User: Which surface does this minibinder cover on its target, the UPF0311 protein F2940_09065 from Actinomycetota?

Target sequence: MPDILSSLPVEYLFTIHATVAAPVPIPGGPAGTRVVVNVTGGTFAGPKGSGTVSMGGDWLTMRTTGTAHLDVRVLLLTDDGVAIHMAYQGIMGPSENGVRIITAPLFQTGDERYAWLNDVQAVAIGKPAKDAVDYDVYRVL

Starting binder sequence: DELAARREAIAQELLDEYERIKEEAGGDKALFNRDRNKLFAKAKRLYRAGRLTGDQQAEVMIKPFFDQN

In silico complex, binder last:
């Protein structure tokens, strides 16, 4: 006792700066307004890895409740030549401090230098920036 | 039709209001966030009242979610 933690233990991995193109709305569909946001580039850096954001996209839905449901796939390329697939869903919504993005990334790679990522459940907090999104990525311990 | 034209006018009024919110905030993030959140709430109420379509509510909200200035 206690069996319930006061907070979730996490470890910081890296921060991602993903550059994005202007959103492309697709209104009138049966699931509401879809918005596609292309990831055009970027970088990531931190104690557990560094490199570039190669490509990706967000196939998000604008909700009538006032938030967006995110559905993201991106390709990370480490400085030492390893490709890592990163995928997540998340919520983007208004907050007192601006727009808050909260996501739960999962990773896939075959290179043993980074294969520990395959068993990580990550969480990330993001902030929109000019033509970009910045977010800090943590693993749940 | 007449109903669609009325909804379009409402959507345009909300888009114009967003531009005024940006101008009046003048870089004040707290003021901008407060007024943007009120605009989002207004669009949601208008949608619930049948005065906007879901796509029009989304149209009003997209730029404010992605606009960081």
């Amino acid at each position: 006792m206690p069996d319930i933690l006061s907070s979730l233990p996490v470890e910081y991995l890296f921060t991602i700066h993903a550059t994005v193109a202007a959103p492309v709305p697709i209104p009138g569909g049966p699931a509401g307004t879809r918005v596609v946001v292309n990831v055009t580039g970027g970088t990531f850096a931190g104690p557990k890895g560094s490199g570039t954001v190669s490509m990706g996209g967000d196939w998000l839905t604008m909700r009538t409740t006032g938030t967006a449901h995110l559905d993201v796939r991106v390709l990370l390329l480490t400085d030492d030549g390893v490709a890592i697939h990163m995928a997540y869903q998340g919520i983007m919504g208004p907050s007192e401090n601006g727009v808050r993005i909260i996501t739960a990334p999962l990773f896939q790679t075959g290179d043993e230098r980074y294969a520990w990522l395959n068993d990580v459940q990550a969480v990330a907090i993001g902030k929109p920036a000019k033509d970009a999104v910045d977010y800090d990525v943590y693993r749940v311990l | 039709d007449e109903l669609a034209a009325r909804r379009e006018a409402i959507a345009q009024e909300l888009l114009d209001e967003y531009e005024r919110i940006k101008e009046e905030a003048g870089g004040d993030k707290a003021l901008f966030n407060r007024d943007r959140n009120k605009l989002f709430a207004k669009a949601k109420r208008l949608y619930r009242a049948g005065r906007l379509t879901g796509d029009q509510q989304a149209e009003v909200m997209i730029k404010p979610f992605f606009d960081q200035n």

Reply: It covers a nonpolar patch, including target Pro23, Val35, Val37, Leu60, Met62, Met92, Pro94 and Val99, and the adjoining loops, which offer threonines and backbone groups for hydrogen bonding. Helix 3 of the 69-residue binder lies across the patch, with support from helix 2 and the terminal loop. All structures and binding outcomes here are computed, not measured. Each variant is compared with the reference, the best design so far.

User: What happens with binder Lys44 to Gln in helix 2 and Phe65 to Trp in helix 3?

Reply: Predicted affinity decreases sharply. In the reference, Lys44 rests against target Thr65, and Phe65 nestles among target Met62, Met92, Gly93, Pro94 and Val99. The variant cannot be placed reliably. The larger indole may crowd that site, though either replacement could be responsible.

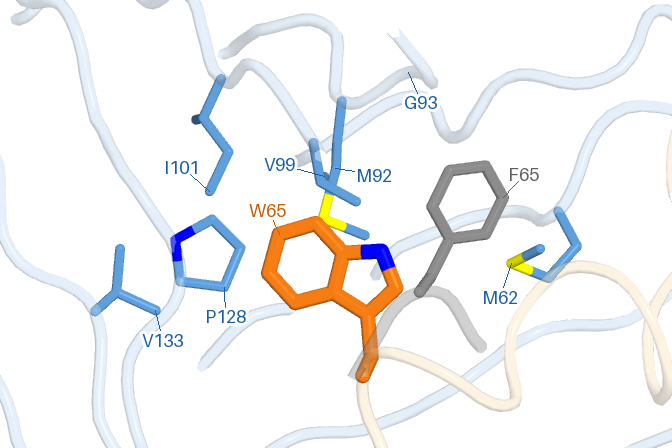
Binder Phe65 to Trp, overlaid on the reference pose near target Met62, Met92 and Val99, with the old side chain gray, the new one orange and target residues blue. Only one of the repeated predictions is pictured each time, with dashes for its possible hydrogen bonds; the text counts only contacts that most of the models share.

User: What about Asp55 to Ser and Met61 to Tyr in helix 3, with Gln68 to Ile in the terminal loop?

Reply: This variant comes out far behind in the prediction. Asp55 ordinarily touches target Pro27 and hydrogen-bonds to Thr33 and the Gly28 backbone. Binder Met61 meets target Gly66, while Gln68 meets target Pro128 and Ala129. Serine may be too short for those hydrogen bonds, but there is no dependable pose to check.

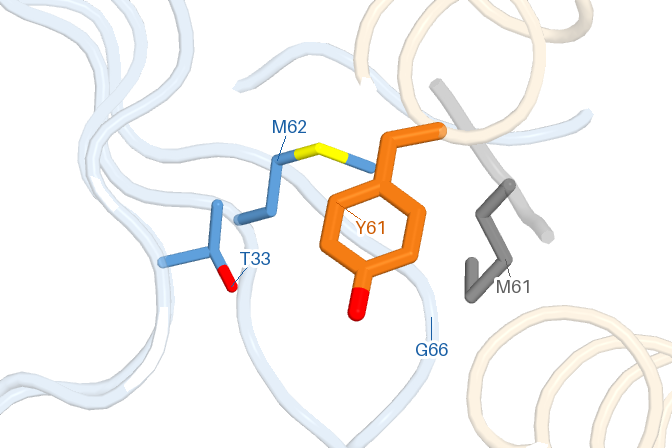
Binder Met61 to Tyr beside target Thr33, Met62 and Gly66.

User: And Ala58 to Gln and Phe66 to Ile in helix 3, plus Gln68 to Trp?

Reply: The combination is predicted to be strongly deleterious. Ala58 fits against target Thr33 and Met62, and Phe66 covers target Pro23, Val37, Leu60 and Met92. The new contacts are uncertain. Glutamine and tryptophan may need more room than is available, while isoleucine offers less surface than a phenyl ring.

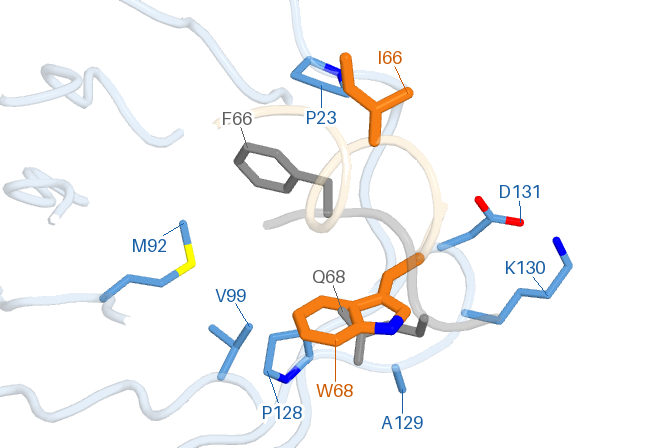
Binder Gln68 to Trp and Phe66 to Ile, overlaid on the reference pose near target Pro23, Met92, Pro128 and Ala129.

User: How do Phe40 to Asp and Tyr47 to His in helix 2 fare alongside Ala58 to Phe?

Reply: The modelled interaction gets much weaker. Phe40 and Tyr47 originally lean on target Pro94 and Thr64, respectively, and the variant finds no convincing arrangement. A charge beside nonpolar proline could be costly, as could a large ring in alanine's place.

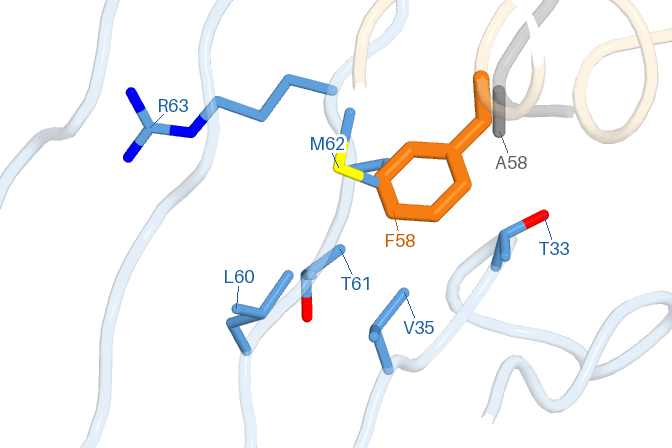
Binder Ala58 to Phe, overlaid on the reference pose near target Thr33, Val35 and Met62.

User: What does Tyr47 to Leu do together with Asn69 to Arg at the binder's C-terminus?

Reply: Predicted affinity falls steeply, and the binder's placement becomes unclear. Asn69 has no persistent target partner, so losing the tyrosine ring at target Thr64 is a plausible cause. An effect of the added positive charge cannot be excluded.

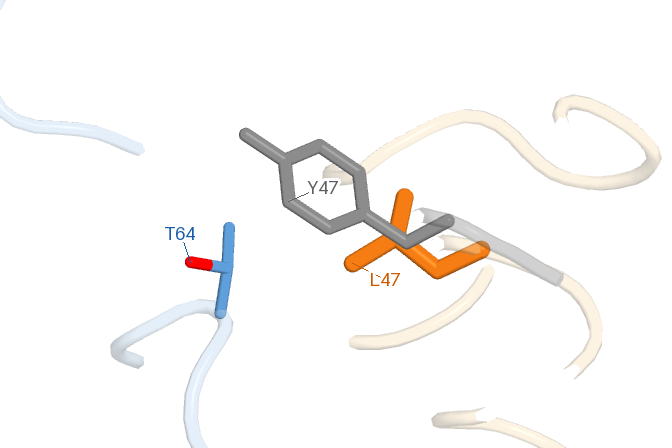
Binder Tyr47 to Leu beside target Thr64.

User: How about Asp55 to Asn with Gln68 to Phe?

Reply: The pair lands far behind in the prediction, without a trustworthy pose. Asparagine keeps aspartate's size but removes its charge and exchanges an acceptor for a donor, which may disrupt bonding to target Gly28 and Thr33. Phenylalanine also adds bulk near target Pro128, so the cause remains open.

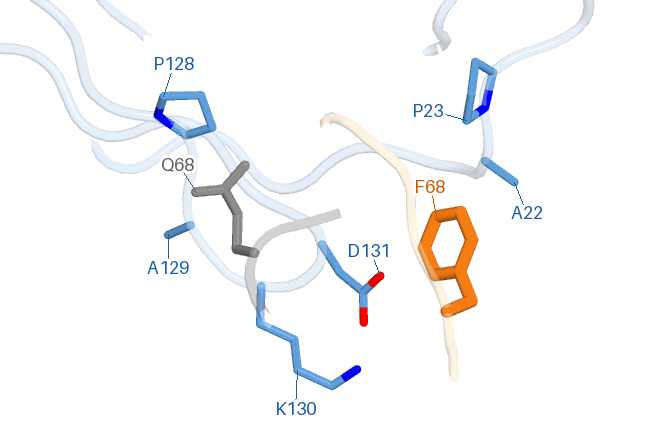
Binder Gln68 to Phe, overlaid on the reference pose near target Pro23, Pro128 and Ala129.

User: Suppose Asp55 to Asn comes with Met61 to Val and Ile62 to Val, all in helix 3?

Reply: That is predicted to be highly deleterious. Ile62 normally reaches target Pro23, Pro25, Val35 and Met62. The variant's contacts cannot be assigned, but both valines shorten nonpolar side chains, and valine suits helices poorly. Either effect might compound the lost charge.

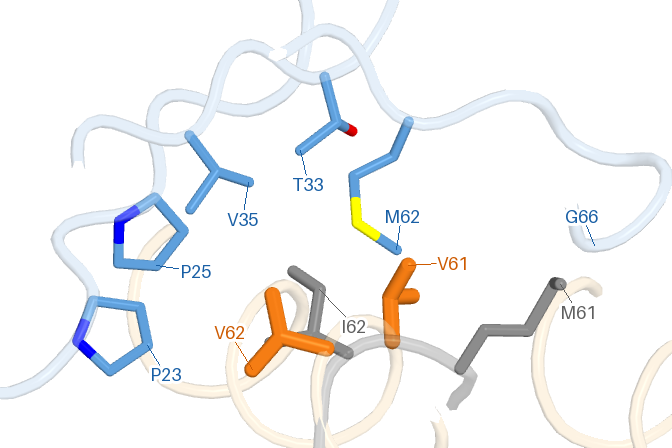
Binder Ile62 to Val and Met61 to Val near target Pro25, Val35, Met62 and Gly66.

User: What follows from Tyr47 to Ser and Asp55 to Ser?

Reply: A much weaker modelled interaction, with no well-defined complex. Serine can form hydrogen bonds, but probably replaces neither tyrosine's broad surface against target Thr64 nor aspartate's carboxylate at target Gly28 and Thr33. The starting design remains the reference.

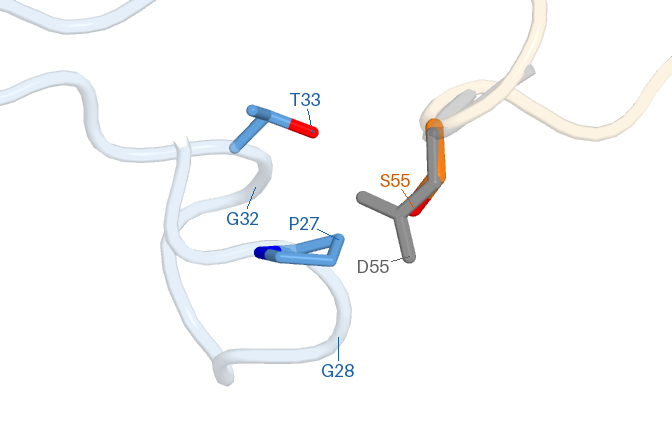
Binder Asp55 to Ser, overlaid on the reference pose near target Pro27, Gly28 and Thr33.

User: What about Leu46 to Ala in helix 2 and Pro64 to Ala in helix 3?

Reply: Predicted affinity increases, and both replacements enter the reference. Neither position holds a lasting target contact before or after. Elsewhere, binder Met61 gains contact with target Met62 and Thr67, while binder Arg36 loses its hydrogen bond to the target Gly98 backbone. Proline lacks the amide hydrogen needed for regular helical bonding, so alanine may help helix 3 settle against the patch. That is an inference, since the replacements are only seen together.

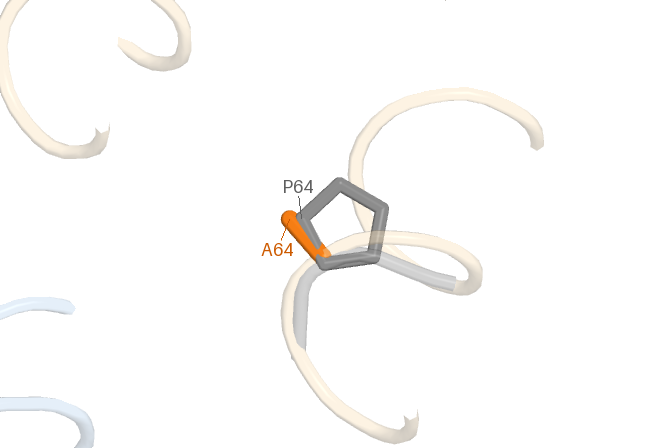
Binder Pro64 to Ala, with no target residue close enough to draw.

User: From that reference, how do Phe40 to Arg, Tyr47 to Phe and Asp55 to Glu fare?

Reply: They come out far behind in the prediction, with no reliable docking. Arginine brings charge to the position facing target Pro94, phenylalanine removes a hydroxyl from the ring at target Thr64, and glutamate lengthens the side chain serving target Gly28 and Thr33. Any could contribute.

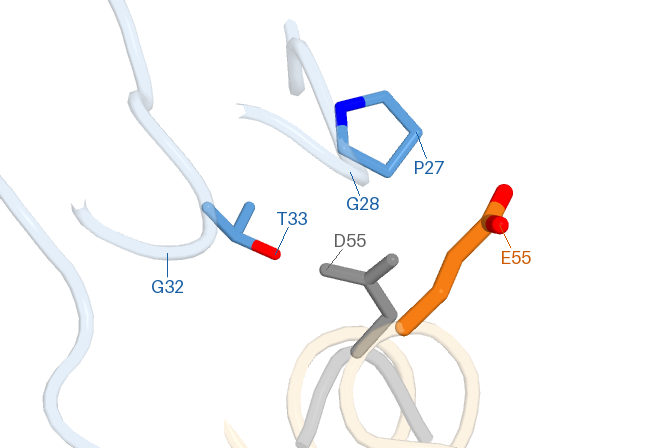
Binder Asp55 to Glu near target Pro27, Gly28 and Thr33.

User: And Tyr47 to Phe and Asp55 to Glu with Gln68 to Tyr?

Reply: The modelled interaction weakens greatly. Phe47 still lies against target Thr64. Glu55 touches target Pro27 and Gly28 and keeps the Gly28 backbone hydrogen bond, but loses the one to Thr33. Tyr68 gives up glutamine's contact with target Ala129 and finds no regular partner. Preserving the charge at binder position 55 may therefore be insufficient, although the other replacements could matter too.

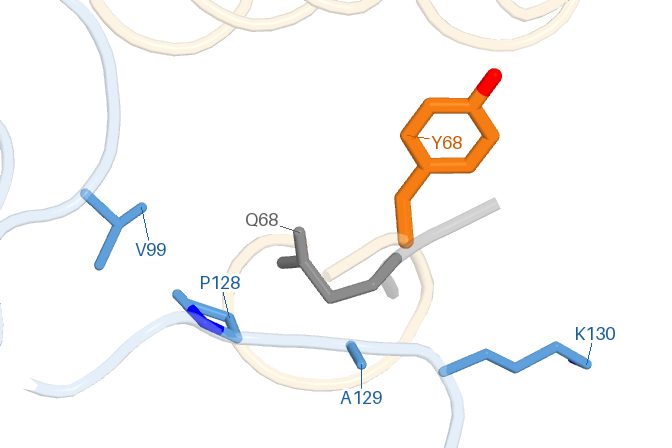
Binder Gln68 to Tyr near target Pro128, Ala129 and Lys130.

User: What happens in helix 2 with Asn33 to Met, Phe40 to Gln and Lys44 to Ala?

Reply: There is a large decrease in predicted affinity. In the reference, these residues meet target Gly98, Pro94 and Thr65, respectively, with Lys44 also hydrogen-bonding to the Thr65 backbone. The variant's geometry is unresolved, but alanine's side chain cannot make that bond, and glutamine may suit proline less well than a nonpolar group does.

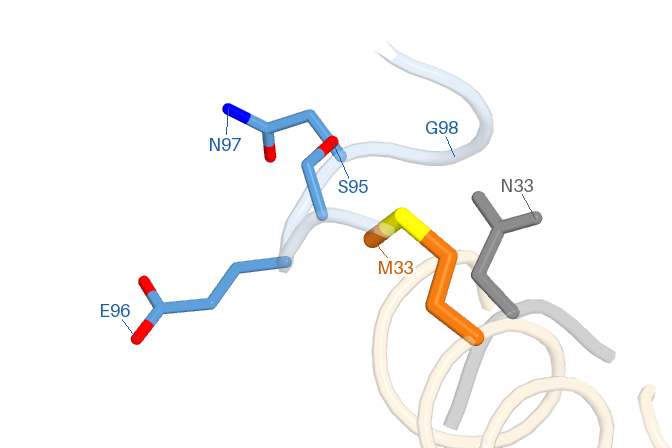
Binder Asn33 to Met beside target Ser95, Glu96, Asn97 and Gly98.

User: How about Gln57 to Trp and Ile62 to Met in helix 3?

Reply: These are predicted to be deleterious, though less severely. Trp57 preserves glutamine's contact and backbone hydrogen bond with target Thr64 and adds Gly66. The new methionine retains target Val35 and Met62 and also reaches Pro23 and Pro25. Binder Phe40 gains target Gly66, and Phe65 gains target Thr67 and Ala68, while binder Met61 loses target Thr67. Contact broadens overall, so it does not explain the decline.

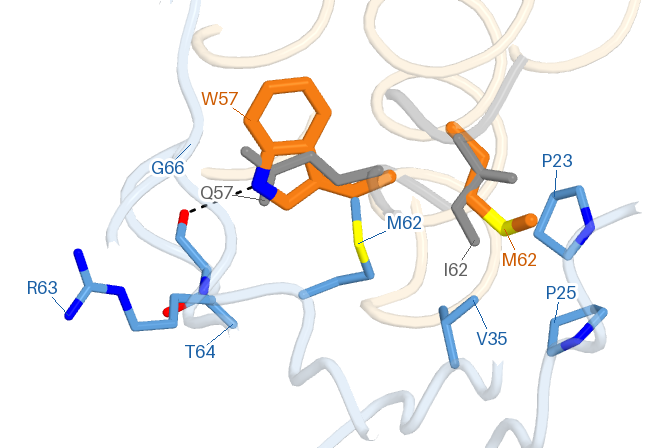
Binder Ile62 to Met and Gln57 to Trp near target Pro23, Val35, Met62 and Thr64.

User: What do Tyr47 to His, Met61 to Gln and Phe65 to Gly do?

Reply: Predicted affinity drops sharply. His47 keeps target Thr64, but Gln61 only grazes target Met62, Arg63 and Gly66, where methionine sits firmly against Met62, Gly66 and Thr67. Gly65 loses all of phenylalanine's contacts, although binder Phe66 picks up target Leu60. Uncovering the nonpolar patch is a likely cost, and glycine may also loosen the helix.

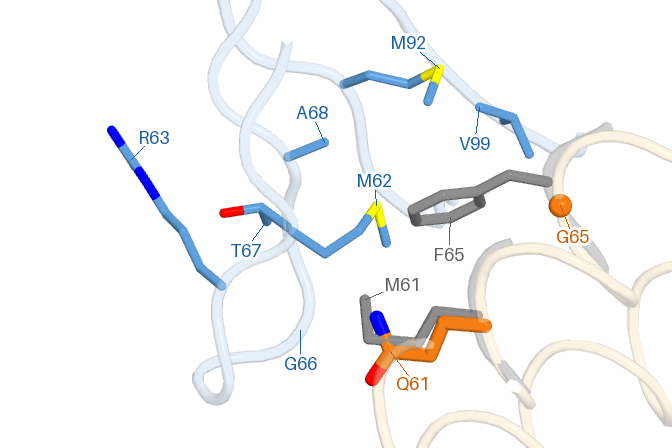
Binder Phe65 to Gly and Met61 to Gln near target Met62, Gly66, Met92 and Val99.

User: And Asp55 to Gly with Gln68 to Glu?

Reply: This variant comes out behind in the prediction. Gly55 merely brushes target Pro27 and Thr33, without aspartate's hydrogen bonds. Glu68 contacts target Pro128 instead of Ala129, and binder Ile62 loses target Met62. The missing bonds plausibly contribute, but the contacts do not show why this decline is milder than in other variants replacing Asp55.

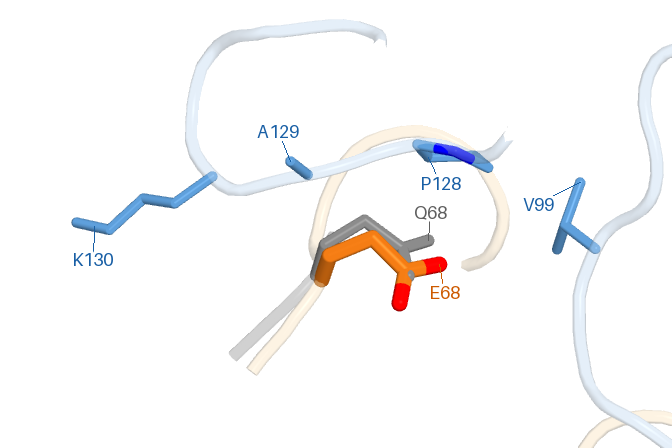
Binder Gln68 to Glu near target Pro128, Ala129 and Lys130.

User: What about Asn33 to Asp and Phe40 to Leu, with Gly54 to Ala in helix 3?

Reply: The modelled interaction gets stronger, and all three replacements are carried forward. Asp33 hydrogen-bonds to the backbone of target Gly98, a residue that asparagine simply rests against. Leu40 preserves the contact with target Pro94, and Ala54, like glycine, only skims target Thr64. Binder Lys29 also gains a hydrogen bond to the target Asn97 backbone. A carboxylate suits a backbone amide, and alanine may steady the helix, but no replacement can be credited individually.

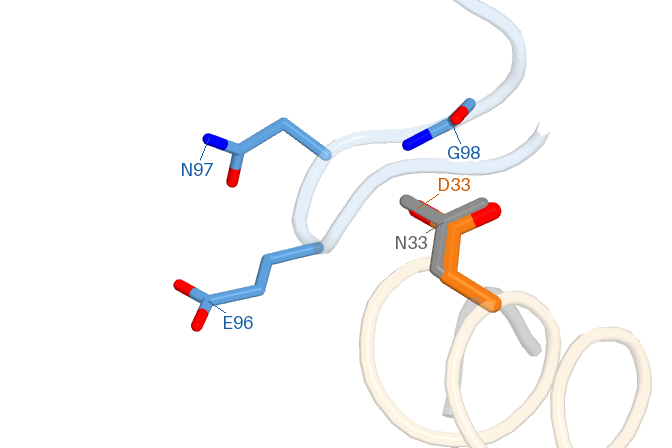
Binder Asn33 to Asp beside target Glu96, Asn97 and Gly98.

User: Which design is best overall, and what does this target want from a binder?

Reply: The best combines Asn33 to Asp, Phe40 to Leu, Leu46 to Ala, Gly54 to Ala and Pro64 to Ala. It comes out far ahead of the start in the prediction, with a confidently modelled interface.

Final binder sequence: DELAARREAIAQELLDEYERIKEEAGGDKALFDRDRNKLLAKAKRAYRAGRLTADQQAEVMIKAFFDQN

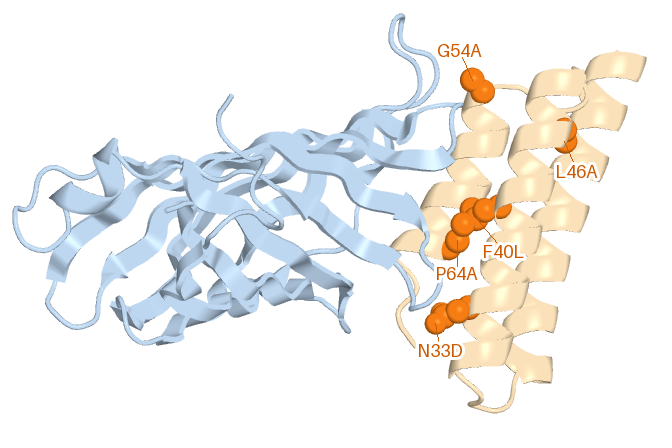
The final complex, with the target pale blue, the binder pale orange and side chains that differ from the start as orange spheres.

The predictions favor a nonpolar face on binder helix 3: small Ala58, aliphatic Met61 and Ile62, and aromatic Phe65 and Phe66, covering the patch around target Met62. On helix 2, they favor nonpolar Leu40 against target Pro94 and the Tyr47 ring against target Thr64.

Around that core, they favor polar side chains bonding to the target's loops, mostly through its backbone. Binder Asp55 serves target Gly28 and Thr33, Gln57 serves target Thr64, and Lys44 serves target Thr65. Binder Lys29, Asp33, Arg36 and Asn37 engage the target loop from Ser95 to Gly98, while binder Gln68 rests on target Pro128 and Ala129. Helix-friendly alanines at positions with little or no target contact accompany both predicted gains.

The predictions disfavor variants that replace Asp55, Tyr47 or Gln68, enlarge Ala58, resize the core phenylalanines or make binder position 40 polar. Because every variant combines replacements, these are patterns rather than isolated effects, and added contact alone does not ensure higher predicted affinity.